Side-chain swaps in a nanobody modelled against ribonuclease P protein

The target was the ribonuclease P protein component from Betaproteobacteria.

Target sequence: MRTVRLTKPAQFEAVLAGGRRTGSRCFLARALPNAGAGPRLGLIVGKKVAPRAVDRNRVRRLVRIVHRQLAVELDALDVVVQLRDSPRSRDNAALFKELQELLRGLLTSGGT

Starting nanobody, numbered sequentially rather than by an antibody scheme: EVQLVESGGGLVQPGGSLRLSCAASGSISSDYFMAWYRQAPGKGRELVAGITSDGSIRYADSVKGRFTISRDNAKNTLYLQMNSLRPEDTAVYYCAFYDIDEADGDWDLYWGQGTLVTVSS

This is the structural model for those sequences.
């Protein structure tokens, strides 16, 4: 199964309220077990943090790529990724590495 | 695009009450999550209470039994009734609105500018 977006308000809220948290320079991530529904991704990229659409789209693309690359490891997790600081000072390679470390950080307490 | 305006903050003695309001305007989808967050000096922003478009409600443990979140759908206004206020409730309170972007399947996040609540004797 391909990765699925978190679009239902109750599922989204549950991750924000109860999800295990990890952070990086530009991002905050939370993860909540989802009883085997497969990896799901909620994404928050606000205009206040990234006013330019090109920057928001760059972030969305990179987050989706990294989440898909780690989909096996993130199986059975609902993950929300939020942009919390401007991506303008970071190139694609730096953001990609940052996101890989961020999402892998969601796994460390569970048996990595 | 959604705009949020908070009001109702102020100075109150311990044990007192305040009611916060957050008026939302603009394009609003049928699926959303609204919440109150607060930020005390030198601390991060924390979730206080939230309500989904389908009516599910959640409170932080620190405010359960003292705070009540509600929404007036006709006015697109979110409320937070705060009773039995304590000095540790002192913070800037922010309204947050999470709206699904149906075209992208991603969440948009909007913040109000905040309203200050000070609880001191």

All structures and effects on binding described here were computed rather than measured.

1. The first variant, Asp104Thr/Gly105Glu, altered CDR3, where Asp104 made a backbone hydrogen bond to target Arg5 and Gly105 only grazed target residues 5 to 7. The predicted effect was stronger binding than in the starting design, and both swaps were kept. Thr104 added a backbone hydrogen bond to target Arg64, Glu105 lay against target Arg5 and Thr7, and binder Trp107 gained a backbone pairing with target Val45. The loop seemed better seated, although neither swap could be credited alone.

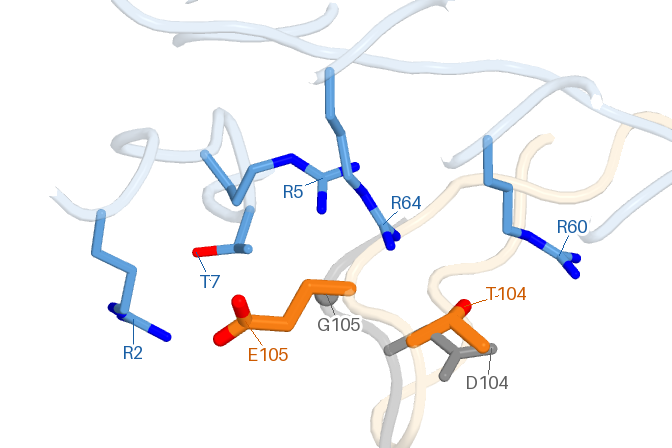
Asp104Thr/Gly105Glu near target Arg5, Thr7 and Arg64, with old side chains in gray, new ones in orange and target residues in blue. These views use one predicted model apiece and draw its polar contacts as dashes; the discussion ignores those that don't recur across predictions.

2. Phe33Asn/Glu105Phe/Asp106Gln replaced a CDR1 ring resting on target Glu13 and Leu16, the glutamate just introduced, and an aspartate that formed salt bridges with target Arg5, Arg60 and Arg64. Predicted binding was weaker than for the best design so far. The nanobody shifted, with Asn33 touching only target Pro9 and Phe105 only Arg5, while Gln106 hydrogen-bonded to target Val45 and Arg60. Losing both nonpolar cover on the helix and two acids beside the arginines may have been responsible.

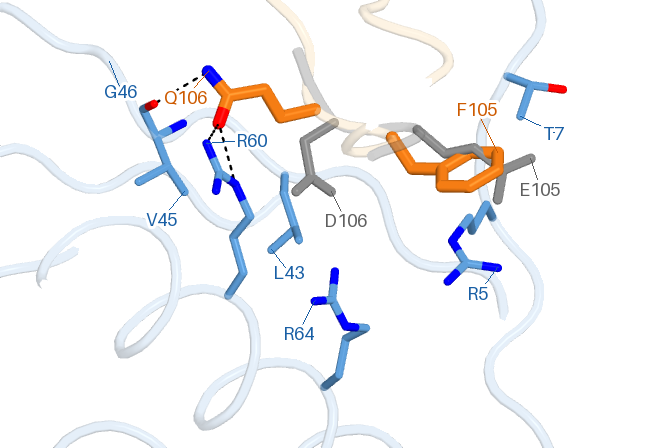
Asp106Gln and Glu105Phe near target Arg5, Val45, Arg60 and Arg64.

3. Asp101Asn/Glu105Gly/Asp106Arg changed three CDR3 acids. Asp101 had no stable partner, Glu105 touched target Arg5 and Thr7, and Asp106 paired with the target's arginines. This form was predicted to perform far worse than the best design so far. No reliable complex emerged, so new contacts could not be read, but an arginine facing a basic patch would plausibly be repelled.

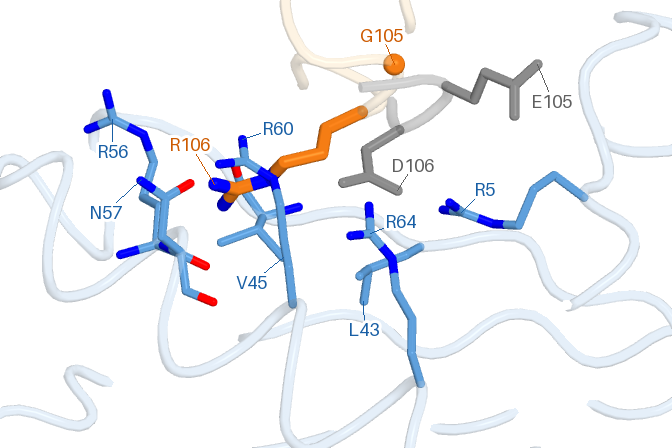
Asp106Arg and Glu105Gly, laid onto the earlier pose, near target Arg5, Arg60 and Arg64.

4. Phe33Met was a single swap of the CDR1 ring that lay against target Glu13 and Leu16. The modelled complex suggested much tighter binding, and the swap was carried forward. Met33 kept both contacts and also reached target Phe12. In CDR2, Ile51 and Ser56 gained hydrogen bonds to target Glu13, and Ser56 met target Ala10. A flexible nonpolar chain probably fitted the helix surface better than a rigid ring, letting the neighbouring loop settle against it.

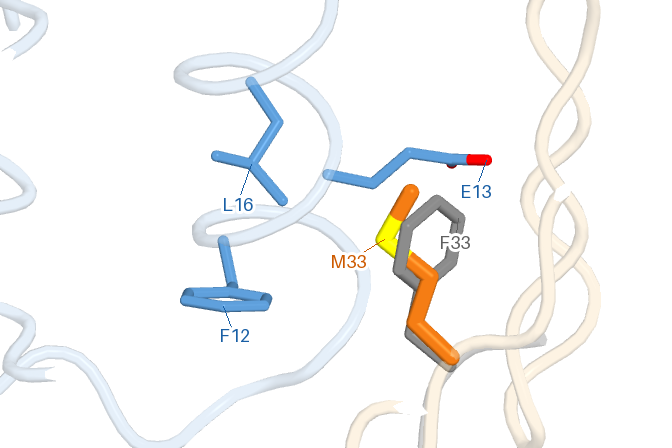
Phe33Met beside target Phe12, Glu13 and Leu16.

5. In Gly50Ser/Asp106Arg/Asp108Leu, Gly50 of CDR2 had scarcely touched target Glu13, and Asp108 of CDR3 had brushed target residues 45 to 47. Asp106 had formed salt bridges with target Arg5 and Arg60. The expected effect was much weaker binding. The variant could not be placed with confidence, and the charge reversal at position 106, shared with variant 3, was again a likely contributor.

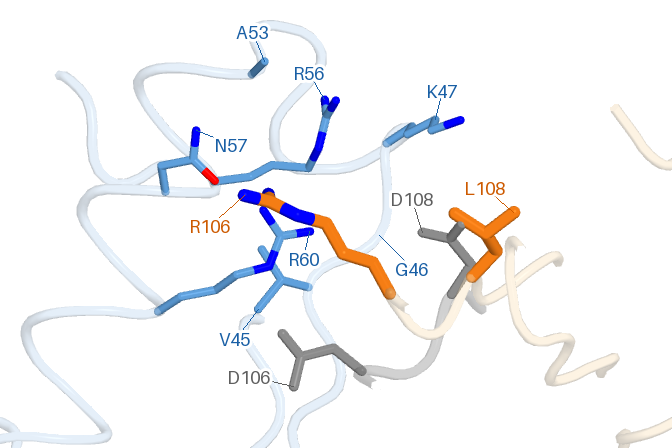
Asp106Arg and Asp108Leu, laid onto the earlier pose, near target Val45, Lys47 and Arg60.

6. Asp31Asn/Ile100Phe/Thr104Asp altered a CDR1 contact with target Pro9, a CDR3 contact with target Thr7, and the threonine that touched target Arg60 and hydrogen-bonded through its backbone to Arg5. Computed binding was on par with the best design so far, which was retained. Asn31 and Phe100 kept their predecessors' partners. Asp104 formed a salt bridge with target Arg60, but binder Asp106 lost its bridge to target Arg5, so gains and losses may have cancelled.

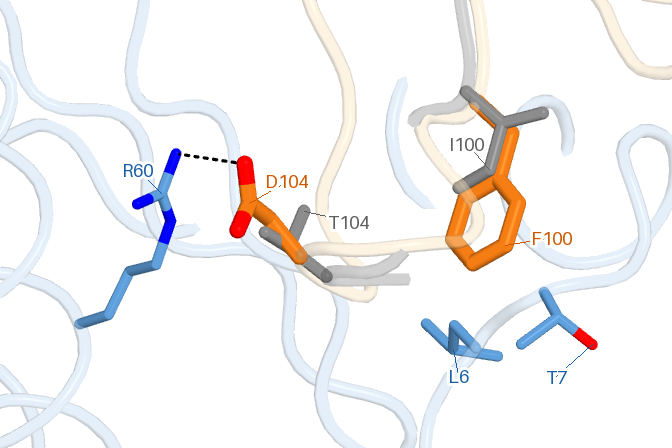
Thr104Asp and Ile100Phe near target Leu6, Thr7 and Arg60.

7. Tyr98Thr/Leu109Met changed two CDR3 residues on a hydrophobic patch, where Tyr98 covered target Phe12, Leu16 and Ile44, and Leu109 also met Ile44. This form was predicted to fare far worse than the best design so far. It yielded no dependable pose. Threonine was probably too short to bridge helix and strand as tyrosine had, though the second swap may also have mattered.

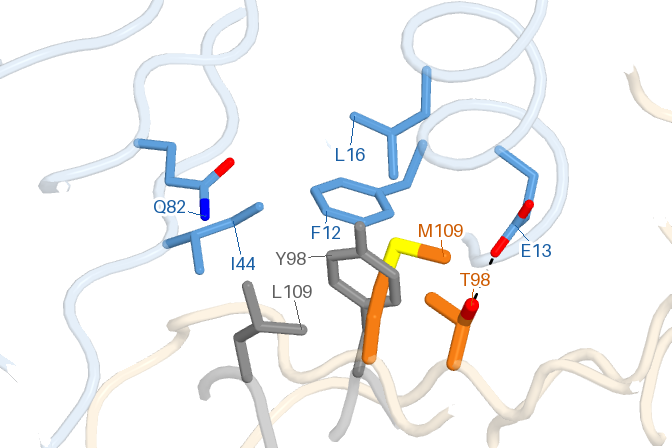
Tyr98Thr/Leu109Met near target Phe12, Leu16 and Ile44.

8. Asp31Asn/Thr104Asp repeated two swaps from variant 6, at the residues touching target Pro9 and target Arg5 and Arg60, while leaving Ile100 in place. The modelled complex suggested looser binding than for the best design so far. Asp104 again paired with target Arg60, while binder Asp106 lost its bridge to target Arg5 and binder Trp107 lost contact with target Leu43. The comparison with variant 6 implied that Phe100 had offset a cost there, although it reached no additional target residue.

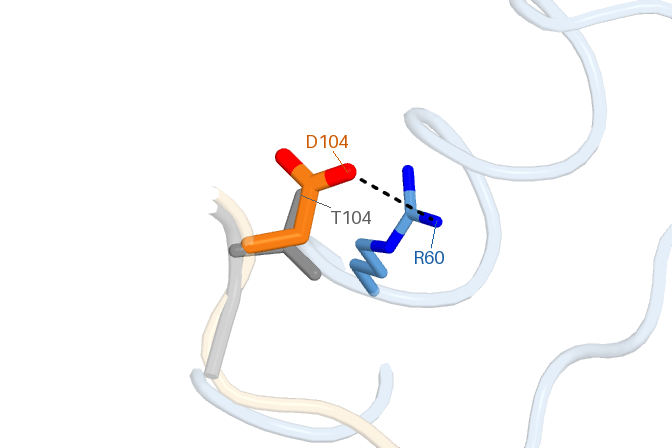
Thr104Asp beside target Arg60.

9. Tyr98Leu/Trp107Met replaced two CDR3 aromatics. Tyr98 covered the hydrophobic patch, while Trp107 hydrogen-bonded to the backbone of target Leu6, touched Thr7, Pro9, Phe12, Leu43 and Ile44, and paired its own backbone with the target strand. The predicted effect was far weaker binding. The pose moved, leaving Leu98 against only target Glu13. Met107 retained target Phe12, Ile44 and the backbone pairing with Leu43, but lost residues 6 to 9. The smaller side chains apparently could not fill the space left by the rings.

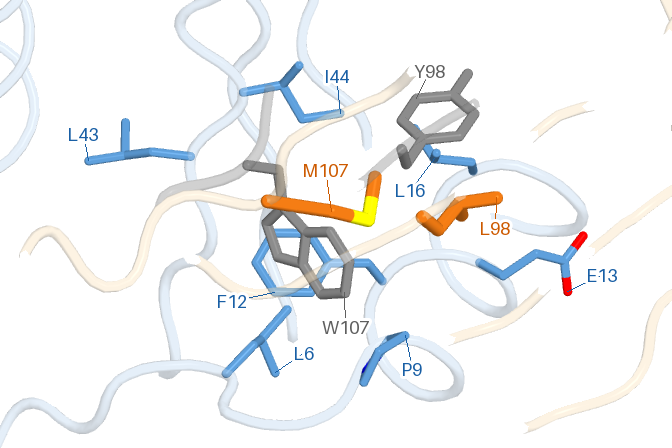
Trp107Met and Tyr98Leu near target Leu6, Pro9, Phe12, Leu16 and Ile44.

10. Met33Tyr/Ser56Gly/Arg58Trp altered three residues facing the target helix. Met33 touched target Phe12, Glu13 and Leu16, Ser56 met Ala10 and hydrogen-bonded to Glu13, and Arg58 lay along Glu13, Ala14 and Ala17. Predicted binding fell far below that of the best design so far. Tyr33 kept the same partners, but Gly56 had no lasting contact, Trp58 lost target Ala14, and binder Ile51 no longer bonded to target Glu13. Restoring a ring and removing the serine hydroxyl may together have undone the fit gained in variant 4.

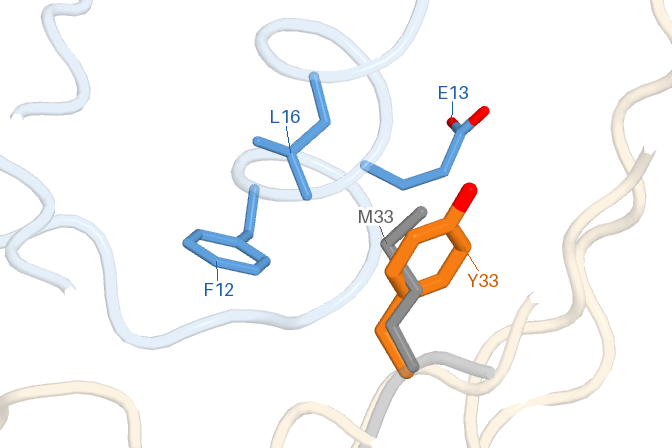
Met33Tyr beside target Phe12, Glu13 and Leu16.

11. Thr52Ser/Thr104Lys/Asp106Arg changed a CDR2 residue touching target Pro9 and Glu13, along with two CDR3 residues engaging target Arg5 and Arg60. This form was expected to perform much worse than the best design so far. As with both earlier variants carrying Arg106, no trustworthy pose was found. Two added positive charges beside the target's arginines offered the simplest explanation.

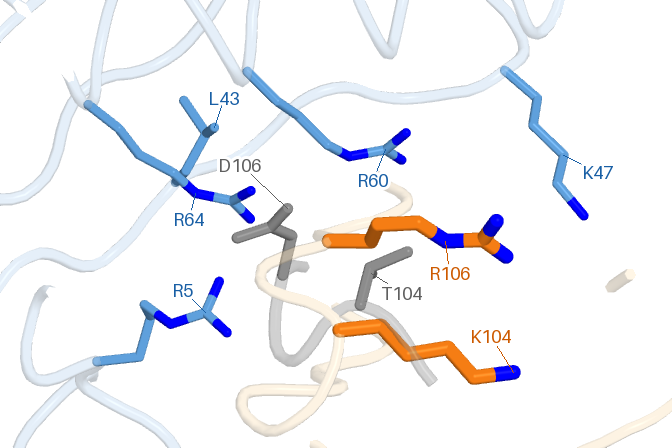
Asp106Arg and Thr104Lys, laid onto the earlier pose, near target Arg5, Arg60 and Arg64.

12. Asp31Tyr/Trp107Ile replaced the aspartate against target Pro9 and the tryptophan spanning the target's N-terminal loop, helix and strand. The modelled complex suggested greatly loosened binding. Tyr31 found no stable partner, and binder Ile51 and Ser56 lost their bonds to target Glu13. Ile107 preserved the backbone pairing and the contacts with target Phe12 and Ile44, but not those with Leu6, Thr7 or Pro9. As in variant 9, this pointed to a need for the indole's breadth and hydrogen-bond donor.

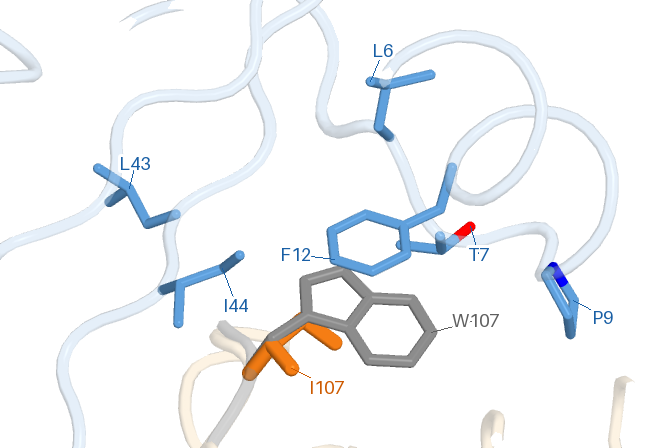
Trp107Ile near target Leu6, Thr7, Pro9, Phe12 and Ile44.

13. Asp31Asn was next made alone, at the CDR1 residue resting on target Pro9. Binding was predicted to become neither stronger nor weaker, and the swap was not adopted here. Asn31 kept the proline contact, which seemed not to need a charge, and binder Thr104 gained a backbone hydrogen bond to target Arg64. This made Thr104Asp the likelier cause of the decline in variant 8.

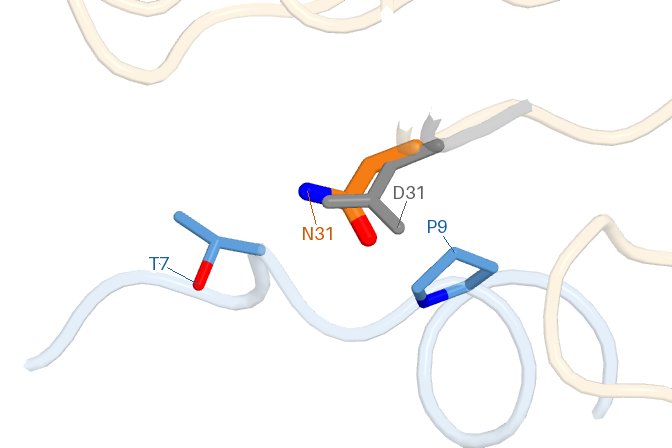
Asp31Asn near target Thr7 and Pro9.

14. Ser53Thr/Tyr98Val/Asp106Phe changed a CDR2 serine that skimmed target Pro9, the tyrosine over target Phe12, Leu16 and Ile44, and the aspartate paired with target Arg5 and Arg60. Computed binding was far weaker than for the best design so far. The position of the nanobody could not be resolved. Valine probably left the hydrophobic patch poorly covered, while phenylalanine offered the arginines no hydrogen-bond partner.

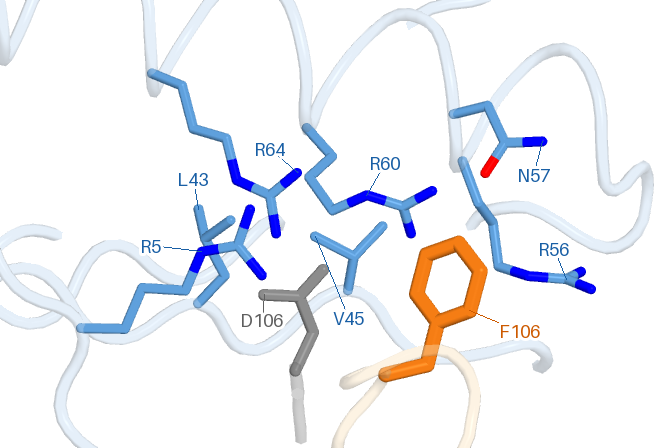
Asp106Phe near target Arg5, Leu43, Arg60 and Arg64.

15. Asp31Asn/Ile100Phe/Asp106Asn altered the contacts with target Pro9 and Thr7, and replaced the acid bridging target Arg5 and Arg60 with its amide. This form was predicted to perform better than the best design so far, and all three swaps were kept. Asn31 and Phe100 retained the earlier partners. Asn106 gave up the salt bridges but still touched target Arg60 and hydrogen-bonded to the backbone of target Val45, while binder Glu105 gained a salt bridge to target Arg64. Unlike aspartate, asparagine can donate a hydrogen bond, which may have suited the strand, but its contribution was not separated from that of Phe100.

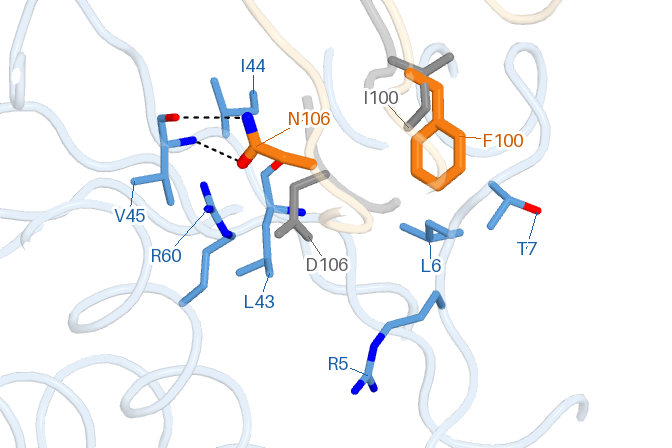
Asp106Asn and Ile100Phe near target Thr7, Val45 and Arg60.

16. In Thr52Leu/Ile57Tyr/Leu109Val, Thr52 had rested on target Pro9 and Glu13, its CDR2 neighbour Ile57 had grazed Glu13, and Leu109 had touched target Ile44. The modelled complex suggested much looser binding. Leu52 kept only the proline, Tyr57 made no persistent contact, and Val109 stayed on Ile44. Binder Met33 lost target Phe12 and binder Ile51 lost its bond to target Glu13, suggesting that the bulkier CDR2 sat less closely against the helix.

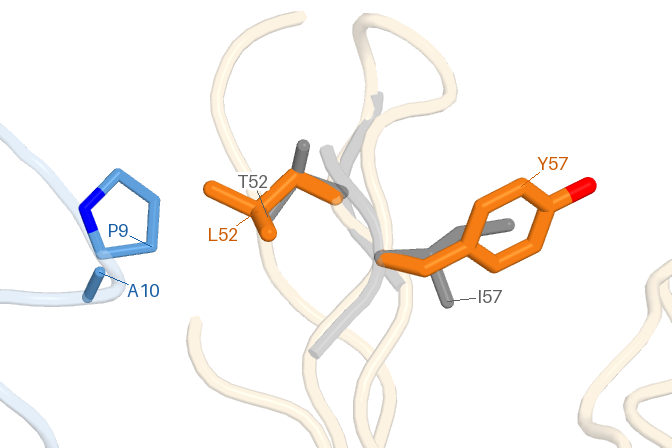
Thr52Leu and Ile57Tyr near target Pro9 and Ala10, with the old binder laid onto the new pose.

17. Ser53Lys/Tyr98Arg/Leu109Pro replaced the serine at the edge of target Pro9 and both residues sharing target Ile44 on the hydrophobic patch. The expected effect was far weaker binding. No convincing complex was obtained. Arginine would have placed a charge against nonpolar side chains, and proline may have distorted the end of CDR3.

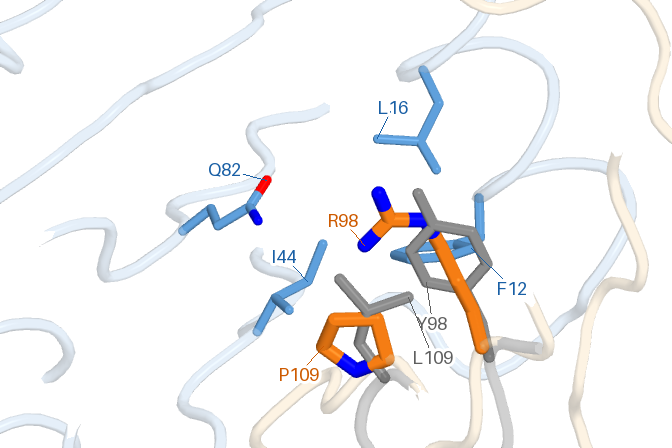
Tyr98Arg and Leu109Pro, laid onto the earlier pose, near target Phe12, Leu16 and Ile44.

18. Met33Asn/Ile57Leu/Glu105Trp changed the methionine on target Phe12, Glu13 and Leu16, the isoleucine grazing Glu13, and the glutamate bridging target Arg5 and Arg64. Predicted binding was much weaker than for the best design so far. The pose shifted and Asn33 reached only target Pro9, both as in variant 2, while Leu57 held no contact. Trp105 spread over target Thr3, Arg5, Leu43 and Arg64 and hydrogen-bonded to the Leu41 backbone. These additions apparently could not compensate for the lost salt bridges and helix packing.

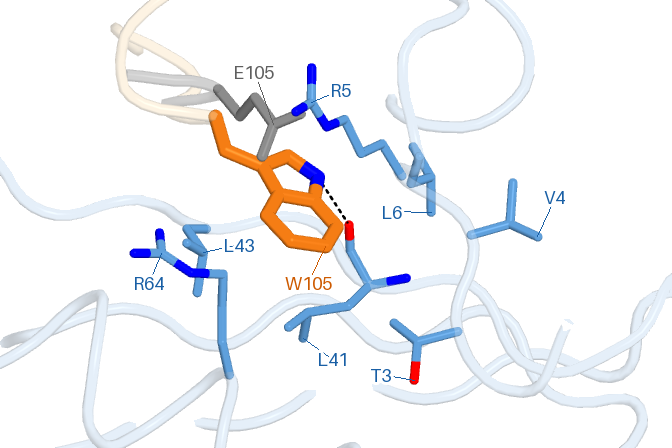
Glu105Trp near target Thr3, Arg5, Leu41, Leu43 and Arg64.

19. Ser53Ala/Asn106Leu replaced the serine skimming target Pro9 and the asparagine that touched target Arg60 and bonded to the Val45 backbone. This form was predicted to do far worse than the best design so far. Ala53 had no steady partner, and Leu106 lay against target Leu43, Val45 and Arg60 without the hydrogen bond. Across the interface, binder Met33 lost target Phe12 and Leu16. The missing polar groups may have unsettled the fit, but the contacts did not reveal which swap mattered more.

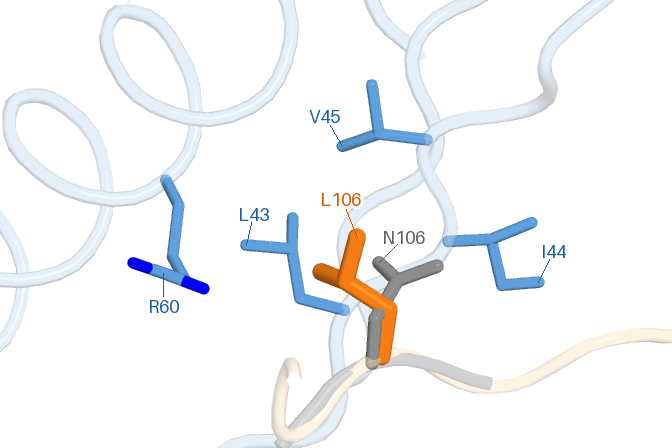
Asn106Leu near target Leu43, Val45 and Arg60.

The best design overall was variant 15, carrying Asp31Asn/Phe33Met/Ile100Phe/Asp104Thr/Gly105Glu/Asp106Asn. Its interface was modelled with confidence, and its predicted binding was far stronger than that of the starting nanobody.

Final sequence: EVQLVESGGGLVQPGGSLRLSCAASGSISSNYMMAWYRQAPGKGRELVAGITSDGSIRYADSVKGRFTISRDNAKNTLYLQMNSLRPEDTAVYYCAFYDFDEATENWDLYWGQGTLVTVSS

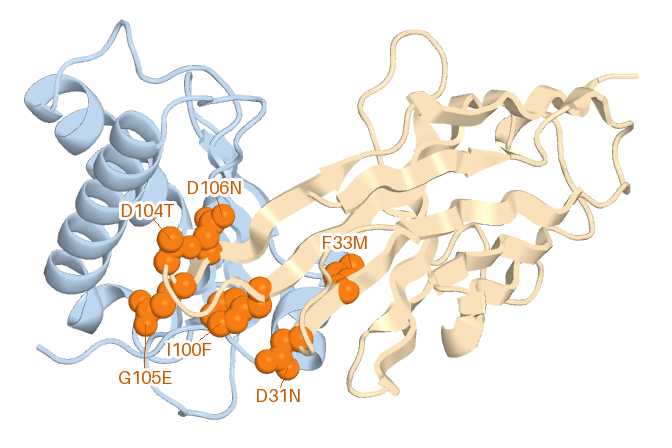
The final complex, with the target in pale blue, the binder in pale orange and side chains differing from the start as orange spheres.

The predictions favoured a binder that covered the target's hydrophobic patch at Phe12, Leu16 and Ile44 with Tyr98, Trp107 and Leu109, and with a flexible methionine at position 33, the one gain traced to a single swap. Binder Trp107 also anchored the target's N-terminal loop and paired with its strand. In CDR2, the small polar Thr52 and Ser56, together with the Ile51 backbone, suited the helix around target Glu13. Beside target Arg5, Arg60 and Arg64, the preferred binder combination was Thr104, an acid at 105 and a short polar residue at 106, where a negative charge proved dispensable. Position 31 accepted aspartate or asparagine, and position 100 isoleucine or phenylalanine.

Although mostly from combined swaps, the predictions argued against replacing the aromatics at binder positions 98 and 107, putting asparagine or a ring at 33, enlarging CDR2 side chains, placing a nonpolar residue at 106, or bringing positive charge to the target's arginines.